Researcher: How can a nanobody grip a patch of strands and loops where greasy side chains lie among serines, arginines and bare backbone groups? Covering hydrocarbon is favorable, but burying a polar group without a partner has a cost. The target is a bacterial ferrous iron transporter FeoA-like domain-containing protein.

Target: MSNKVLSSLNVGQLAVISQINASNQKKIKLLGLGINTGASISILRNRSGDMVIAMGNARISLGKTLATLIEVKEL

Starting nanobody: EVQLVESGGGVVQPGGSLRLSCAASGFTFSGNVLYWYRQAAGIERELIASITFLGEKYYVDSVKGRFTISRDNSENTMYLQMNSLRAEDTGLYYCTAVRWTRLATGHPGLKKYWGQGTLVTVSS

Folding the sequences together gives this model.
Amino acid sequence: MSNKVLSSLNVGQLAVISQINASNQKKIKLLGLGINTGASISILRNRSGDMVIAMGNARISLGKTLATLIEVKEL
Amino acid sequence: EVQLVESGGGVVQPGGSLRLSCAASGFTFSGNVLYWYRQAAGIERELIASITFLGEKYYVDSVKGRFTISRDNSENTMYLQMNSLRAEDTGLYYCTAVRWTRLATGHPGLKKYWGQGTLVTVSS
């Protein structure tokens, strides 16, 4: 299983966040949303990279700018 | 304990239709993403369709336009309507559900649950 960019995942796909290729400022923003390496996610919506993901009971909206900076490993 | 039971498989001619069902116990489908996988002989299981609790659906290209996933949360049941069946659709069809867990690291984790599968054979 190779890593993929989060924004390329299809609805319903399951993944683990493997790497965040972002500035420290953007990493802090993502941490505030609960997004960090090792967390499992599922894809609830993807509109050309603008996404809604699930992390447990949390539903997180990510714009394509942030979603393209996140690598995941498919589960 | 979570149990997923698939039904509706059988032998059908090419061009025929089947409707698969998946009933769950110990697991509530409402609020969860649900999946159909299939496994042909000698091949890994492949995701063929999924449906979210927001109504978003996904289909693998080989089944688009022929298969329809649906759910009935009041019956705790998921369906797969399979039309225009082809020989390459032959395989064991699995219902899959996922529960959130907590990893030792404290991060959200996932546990997959599988049914035993229902066999679909498309032959002339």

Modeller: The structures and outcomes here are all computer predictions of the interface, and none is a measurement. Numbering is sequential along each chain, with no antibody scheme. Each design is compared with the parent sequence, meaning the best so far.

Researcher: What do the binder replacements E56W and W100N do?

Modeller: Predicted affinity falls. In CDR2, Glu56 forms salt bridges with target Arg45 and Arg47. In CDR3, Trp100 covers target Ser40, Ile41, Ala54, Met55 and Gly56. The variant has no reliable pose, so losing the charge, the ring or both is only a plausible cause.

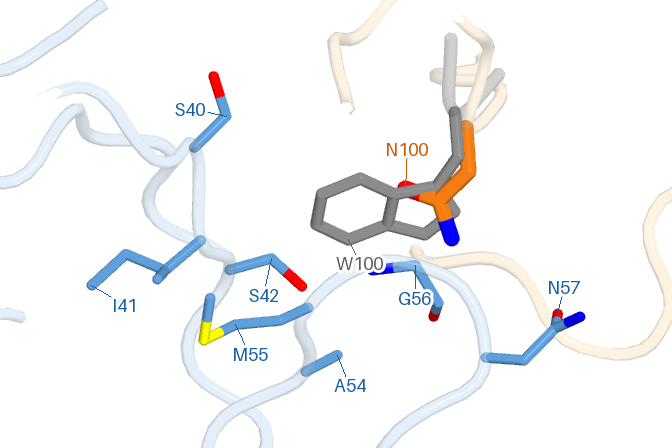
W100N is laid onto the parent's pose near target Ser40, Ala54 and Gly56, with the old side chain gray, the new one orange and target residues blue. The close-ups each come from a single predicted structure, whose polar contacts are dashed; the text follows the consensus of the predictions, so the two can differ.

Researcher: And Y58M with P108M?

Modeller: This is expected to be a weaker binder. Tyr58 in CDR2 rests on target Asn10 and Val11, while Pro108 in CDR3 meets target Ala39 and Met55 and hydrogen-bonds through its backbone to Ser40. Flexible methionines might fit less well, but their placement is uncertain.

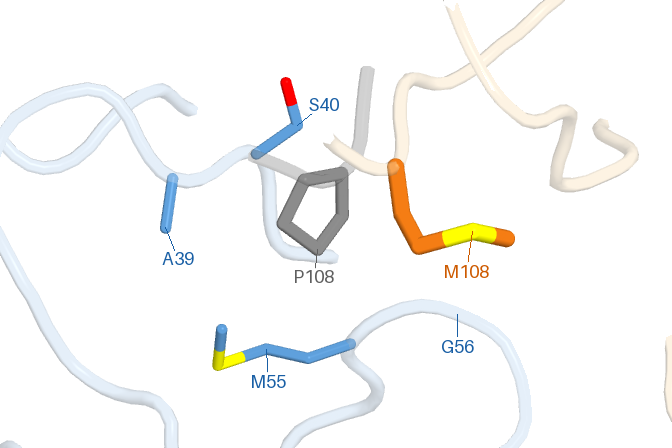
P108M is shown beside target Ala39, Ser40 and Met55.

Researcher: What about E56D alone?

Modeller: It is predicted to be tolerated, without a gain, so the parent sequence stays. The shorter acid keeps the salt bridge to target Arg45 but loses Arg47 and Val11, and binder Trp100 loses its hydrogen bond to the target's Gly56 backbone. One arginine partner may be enough.

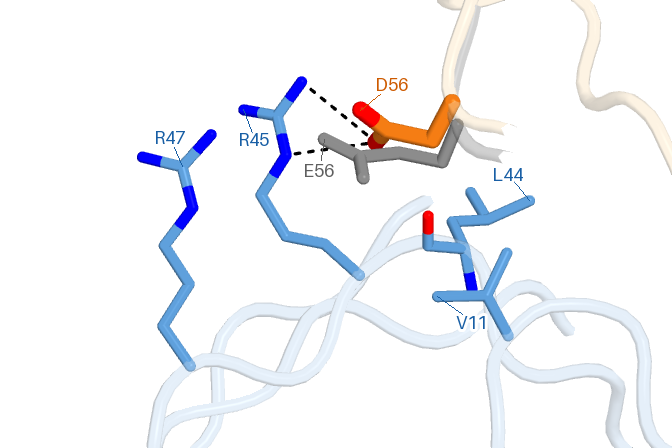
E56D is shown with target Val11, Arg45 and Arg47.

Researcher: And Y58H?

Modeller: Predicted affinity is about level, and Tyr58 stays. Histidine lies against the same target loop residues, Asn10 and Val11, suggesting that a smaller ring can serve. Binder Trp100 again loses its hydrogen bond.

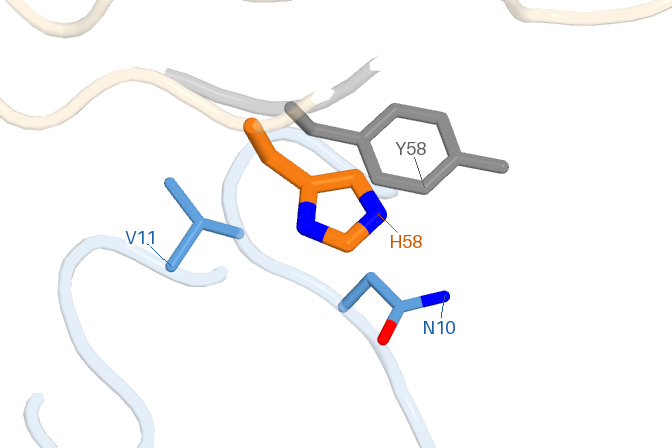
Y58H appears beside target Asn10 and Val11.

Researcher: How do V98L and G109K fare?

Modeller: The pair is predicted to be damaging. In CDR3, Val98 only grazes target Leu14, and Gly109 grazes target Ser40. Larger residues could crowd or reshape the loop, but with no dependable pose, the contacts cannot explain the result.

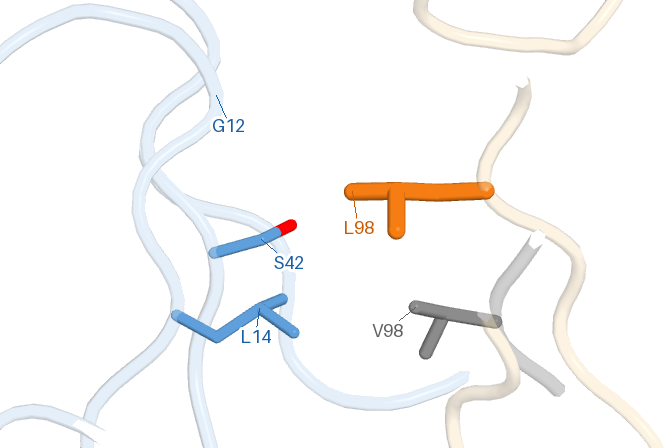
V98L is shown near target Gly12, Leu14 and Ser42.

Researcher: What happens with V33I and L110F?

Modeller: Predicted affinity rises, and this becomes the parent sequence. In CDR1, Val33 only brushes the target, whereas Ile33 settles against its Gly12 and Leu44. In CDR3, Phe110 keeps leucine's contacts with target Leu14 and Ser40 and adds Ile41, Ser42 and Leu75. Binder Thr52 also gains a hydrogen bond to the target's Leu44 backbone, although binder Tyr35 and Trp100 lose some packing. Both larger side chains plausibly fill space over the strands, and their shares cannot be separated here.

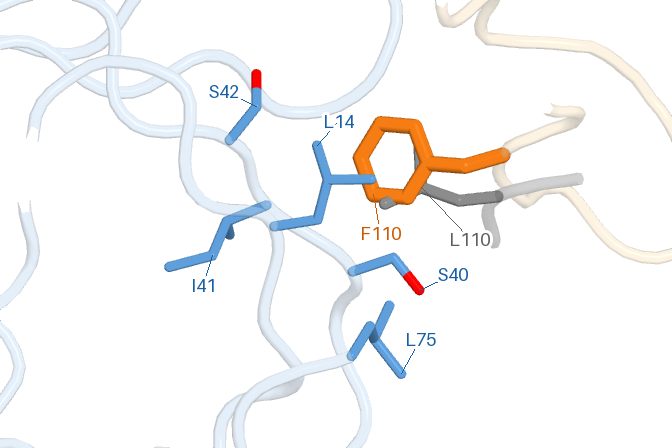
L110F is shown among target Leu14, Ser40, Ile41, Ser42 and Leu75.

Researcher: What does P108W do on that background?

Modeller: It is predicted to be advantageous and is carried forward. Pro108 has no persistent target contact in this parent. Trp108 lies against target Gly56 and hydrogen-bonds through its backbone to Ser40, while binder Trp100 gains packing on target Ser40, Ile41 and Ala54. The indole may help seat CDR3 as a whole.

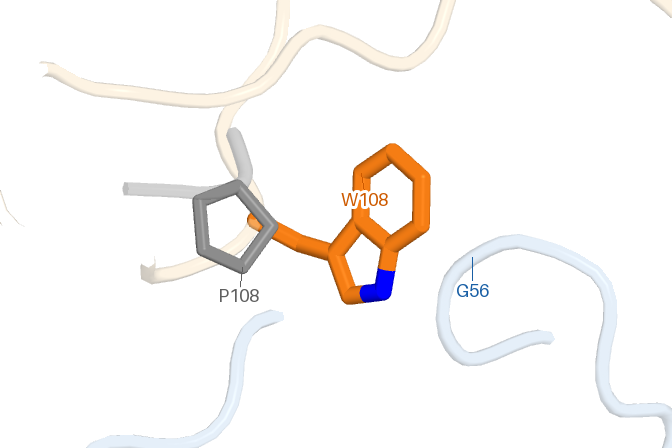
P108W appears next to target Gly56.

Researcher: And F53D, L54F and F110L together?

Modeller: Predicted affinity falls sharply. In CDR2, Phe53 covers target Leu44 and Arg59, whereas Asp53 hardly reaches that arginine. Phe54 keeps target Leu44 but loses Val52, and Leu110 gives up target Ser42 and Leu75. Binder Thr52 loses its hydrogen bond too. Thinner packing in both loops is a likely cause.

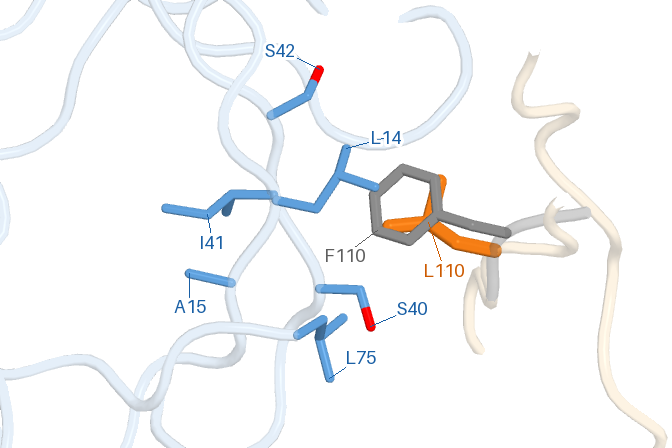
F110L is shown with target Leu14, Ser40, Ser42 and Leu75.

Researcher: How about N32A, L54I and E56D?

Modeller: This is expected to be a stronger binder, and all three enter the parent sequence. Binder position 32 has no lasting target contact before or after. Ile54 keeps target Leu44 and trades Val52 for Arg45. Asp56 forms a salt bridge with target Arg45, where this parent's glutamate pairs with Arg47. CDR2 may fit better around that arginine, but E56D alone was neutral earlier, and no single replacement can be credited.

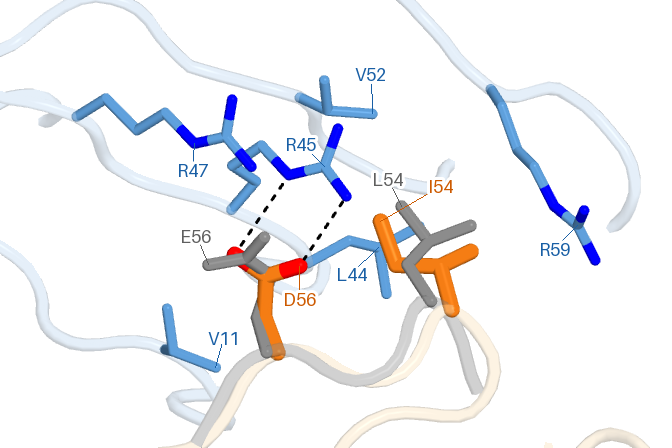
E56D and L54I are shown near target Leu44, Arg45, Arg47 and Val52.

Researcher: What follows from I33V?

Modeller: A much weaker binder is expected. Ile33 sits against target Gly12, which valine scarcely reaches. As the only replacement, this isolates the value of isoleucine's extra carbon, which probably fills a small gap, though the contact change looks modest for so large an effect.

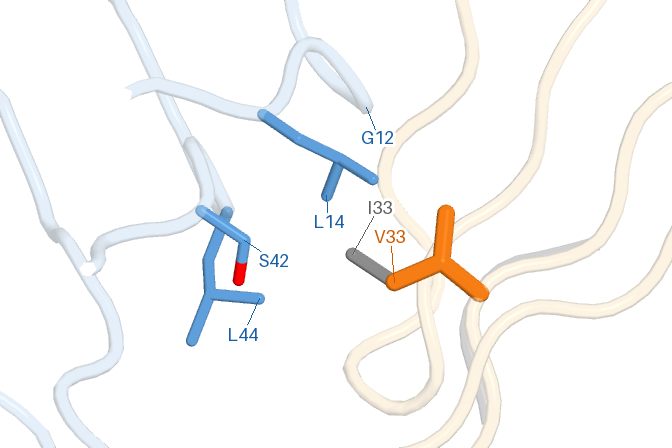
I33V is shown near target Gly12, Leu14 and Leu44.

Researcher: And W108S with F110M?

Modeller: Predicted affinity falls. Ser108 loses tryptophan's contacts with target Gly56 and Asn57. Met110 holds target Leu14, Ser40 and Ile41 but misses Ser42 and Leu75, and binder Trp100 sheds some packing. The broad rings seem to cover this surface better.

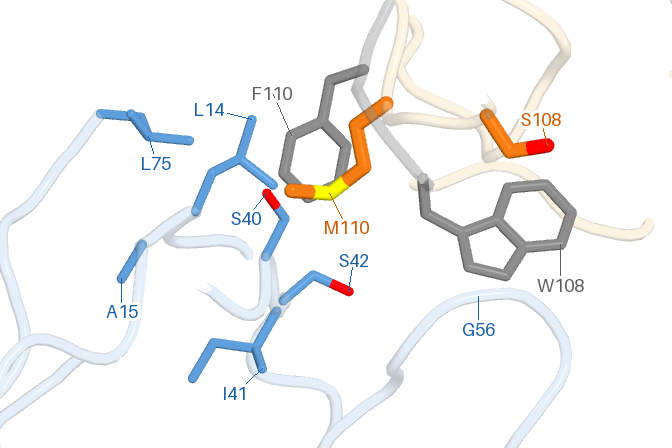
F110M and W108S appear with target Leu14, Ser42, Gly56 and Leu75.

Researcher: What about S50M and F110E?

Modeller: They are predicted to be severely damaging, and no trustworthy pose emerges. Ser50 in CDR2 hydrogen-bonds to the target's Val11 backbone, and methionine lacks its hydroxyl. Glu110 would bring a charge to where phenylalanine meets target Leu14 and Leu75. Either could be responsible.

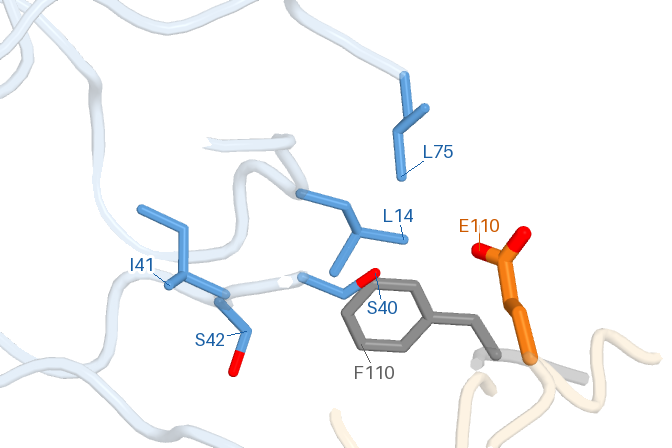
F110E is laid onto the parent's pose near target Leu14, Ile41 and Leu75.

Researcher: How does F53D with I54T fare?

Modeller: Predicted affinity falls a long way. Asp53 only skims target Leu44, losing phenylalanine's packing there and on Arg59. Thr54 loses isoleucine's hold on target Leu44 and Arg45. A new hydrogen bond from binder Tyr58 to target Asn10 apparently cannot offset making both neighbors polar.

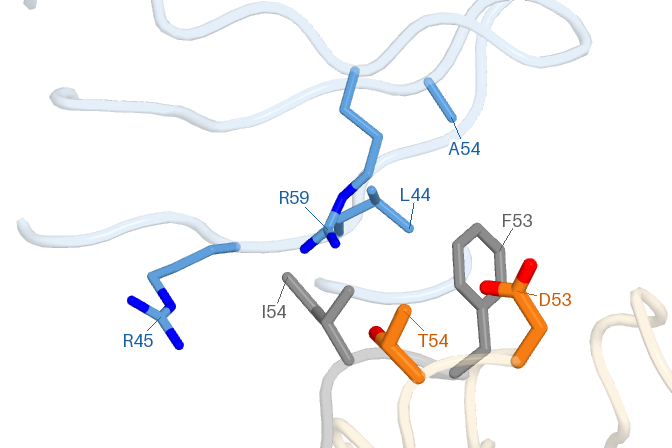
F53D and I54T are shown with target Leu44, Arg45 and Arg59.

Researcher: And I54P, D56K and W108L?

Modeller: This design is expected to be a far weaker binder, and its pose is unresolved. Proline could distort CDR2, lysine puts a positive charge where Asp56 pairs with target Arg45, and leucine offers less surface to target Gly56 and Asn57. These remain untested explanations.

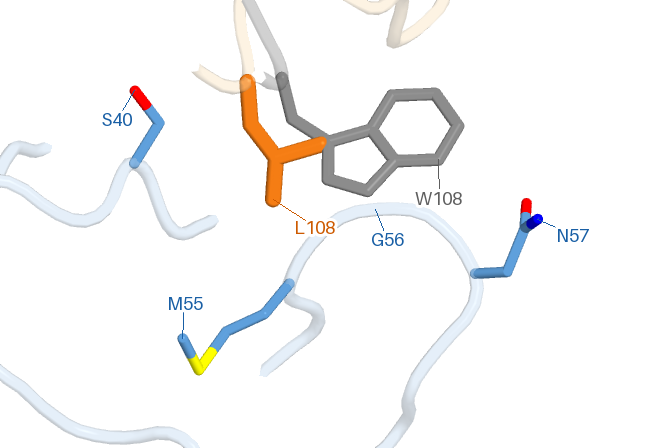
W108L is laid onto the parent's pose beside target Ser40, Gly56 and Asn57.

Researcher: What do Y35W and D56Q do?

Modeller: Predicted affinity falls steeply. Tyr35 in CDR1 touches target Gly12 and hydrogen-bonds to its backbone, while tryptophan is bulkier and has no hydroxyl. Neutral Gln56 cannot form the salt bridge to target Arg45. Either loss might matter, but the variant cannot be placed with confidence.

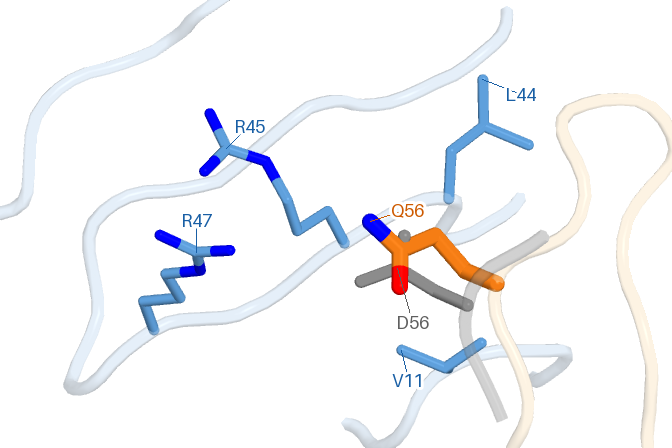
D56Q is shown near target Val11, Arg45 and Arg47.

Researcher: How about F53D with W100F?

Modeller: Predicted affinity rises, and both join the parent sequence. Asp53 exchanges phenylalanine's packing for a salt bridge with target Arg59. Phe100 lacks tryptophan's hydrogen bond to target Gly56, but keeps its packing partners and adds Ser42. Binder Ile33 also regains target Leu44. The earlier Asp53 designs lacked both this salt bridge and Ile54, so the acid may need a well-seated neighbor, though the gain could also come from Phe100.

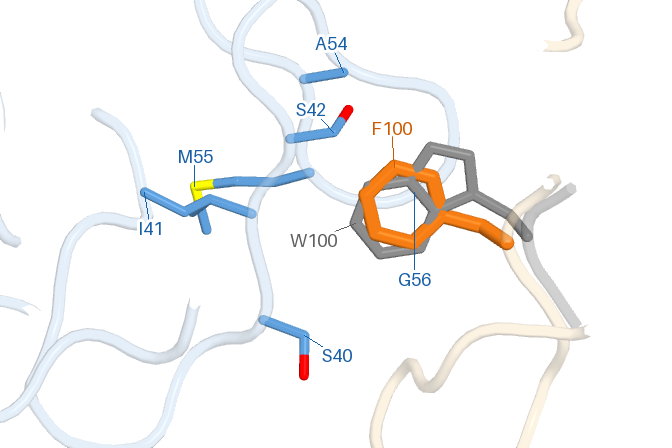
W100F is shown among target Ser40, Ile41, Ser42, Ala54, Met55 and Gly56.

Researcher: And D53Q with Y58W?

Modeller: The pair is predicted to be highly damaging. Gln53 makes only glancing contacts and loses the salt bridge to target Arg59. Trp58 keeps target Asn10 but loses Val11. The missing charge, an oversized ring or both could account for it.

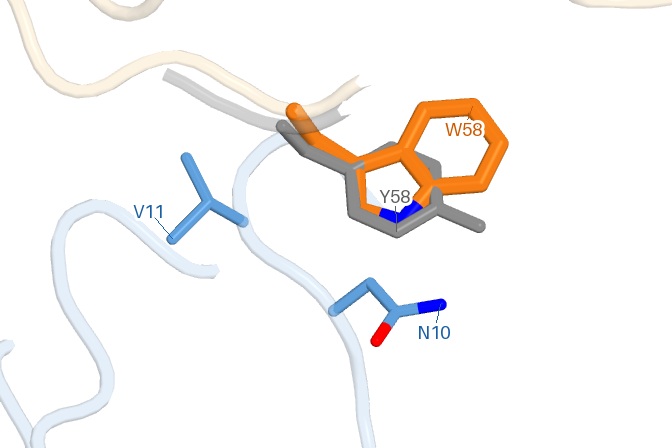
Y58W appears beside target Asn10 and Val11.

Researcher: What about F100W, W108Y and F110L?

Modeller: A weaker binder is expected. Trp100 misses target Ser42. Tyr108 stays on target Gly56 and gains a hydrogen bond to Asn57, but loses the one to Ser40. Leu110 retains only target Leu14. That shrinking footprint may contribute, although it is not isolated.

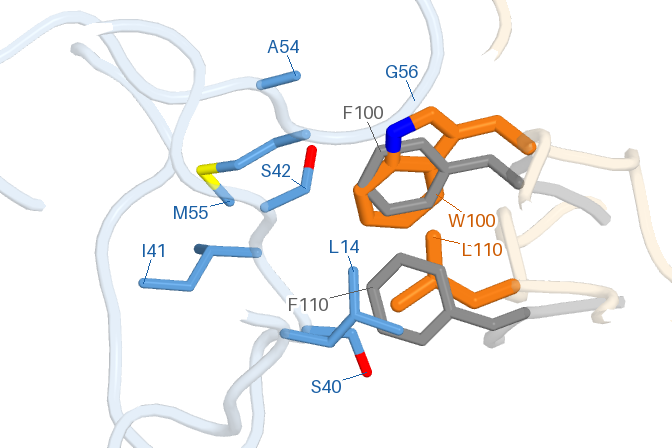
F100W and F110L are shown with target Leu14, Ser40, Ser42 and Gly56.

Researcher: Which design comes out best overall?

Modeller: The one carrying N32A, V33I, F53D, L54I, E56D, W100F, P108W and L110F. Its predicted affinity is far above that of the starting nanobody, and its interface is modelled with confidence.

Final nanobody: EVQLVESGGGVVQPGGSLRLSCAASGFTFSGAILYWYRQAAGIERELIASITDIGDKYYVDSVKGRFTISRDNSENTMYLQMNSLRAEDTGLYYCTAVRFTRLATGHWGFKKYWGQGTLVTVSS

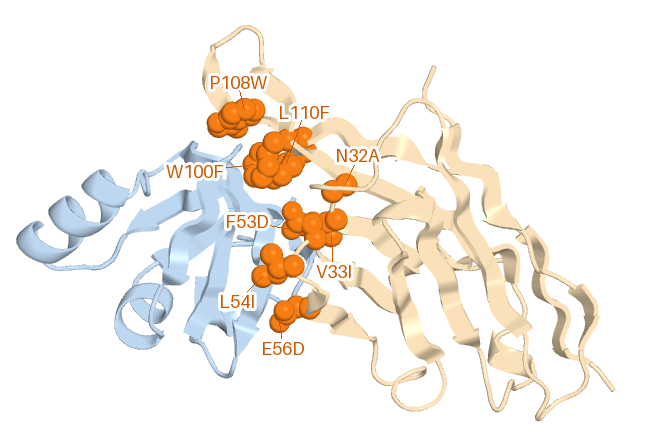
The whole final complex is shown with the target pale blue, the binder pale orange and the side chains that differ from the start as orange spheres.

Researcher: So what does this target want from a binder?

Modeller: The predictions favor an aromatic CDR3, with Phe100 over target Ser40 to Ser42 and Ala54 to Gly56, Trp108 against target Gly56, and Phe110 reaching target Leu14 and Leu75. They also favor branched hydrocarbon at binder Ile33 and Ile54, around target Gly12 and Leu44, and acids at binder positions 53 and 56, facing target Arg59 and Arg45. Binder Tyr35, Ser50 and Thr52 supply hydrogen bonds to the target's backbone, while tyrosine or histidine at binder position 58 covers target Asn10 and Val11. Only Ile33 and Trp108 have benefits isolated by single replacements.

The predictions argue against shortening Ile33. Less directly, since these replacements come in combinations, they argue against shrinking the rings at binder positions 108 and 110, putting a charge at 110, making 53 and 54 both polar, or replacing the arginine-facing acids with glutamine or lysine. Extra bulk appears to help only where it fits against the target.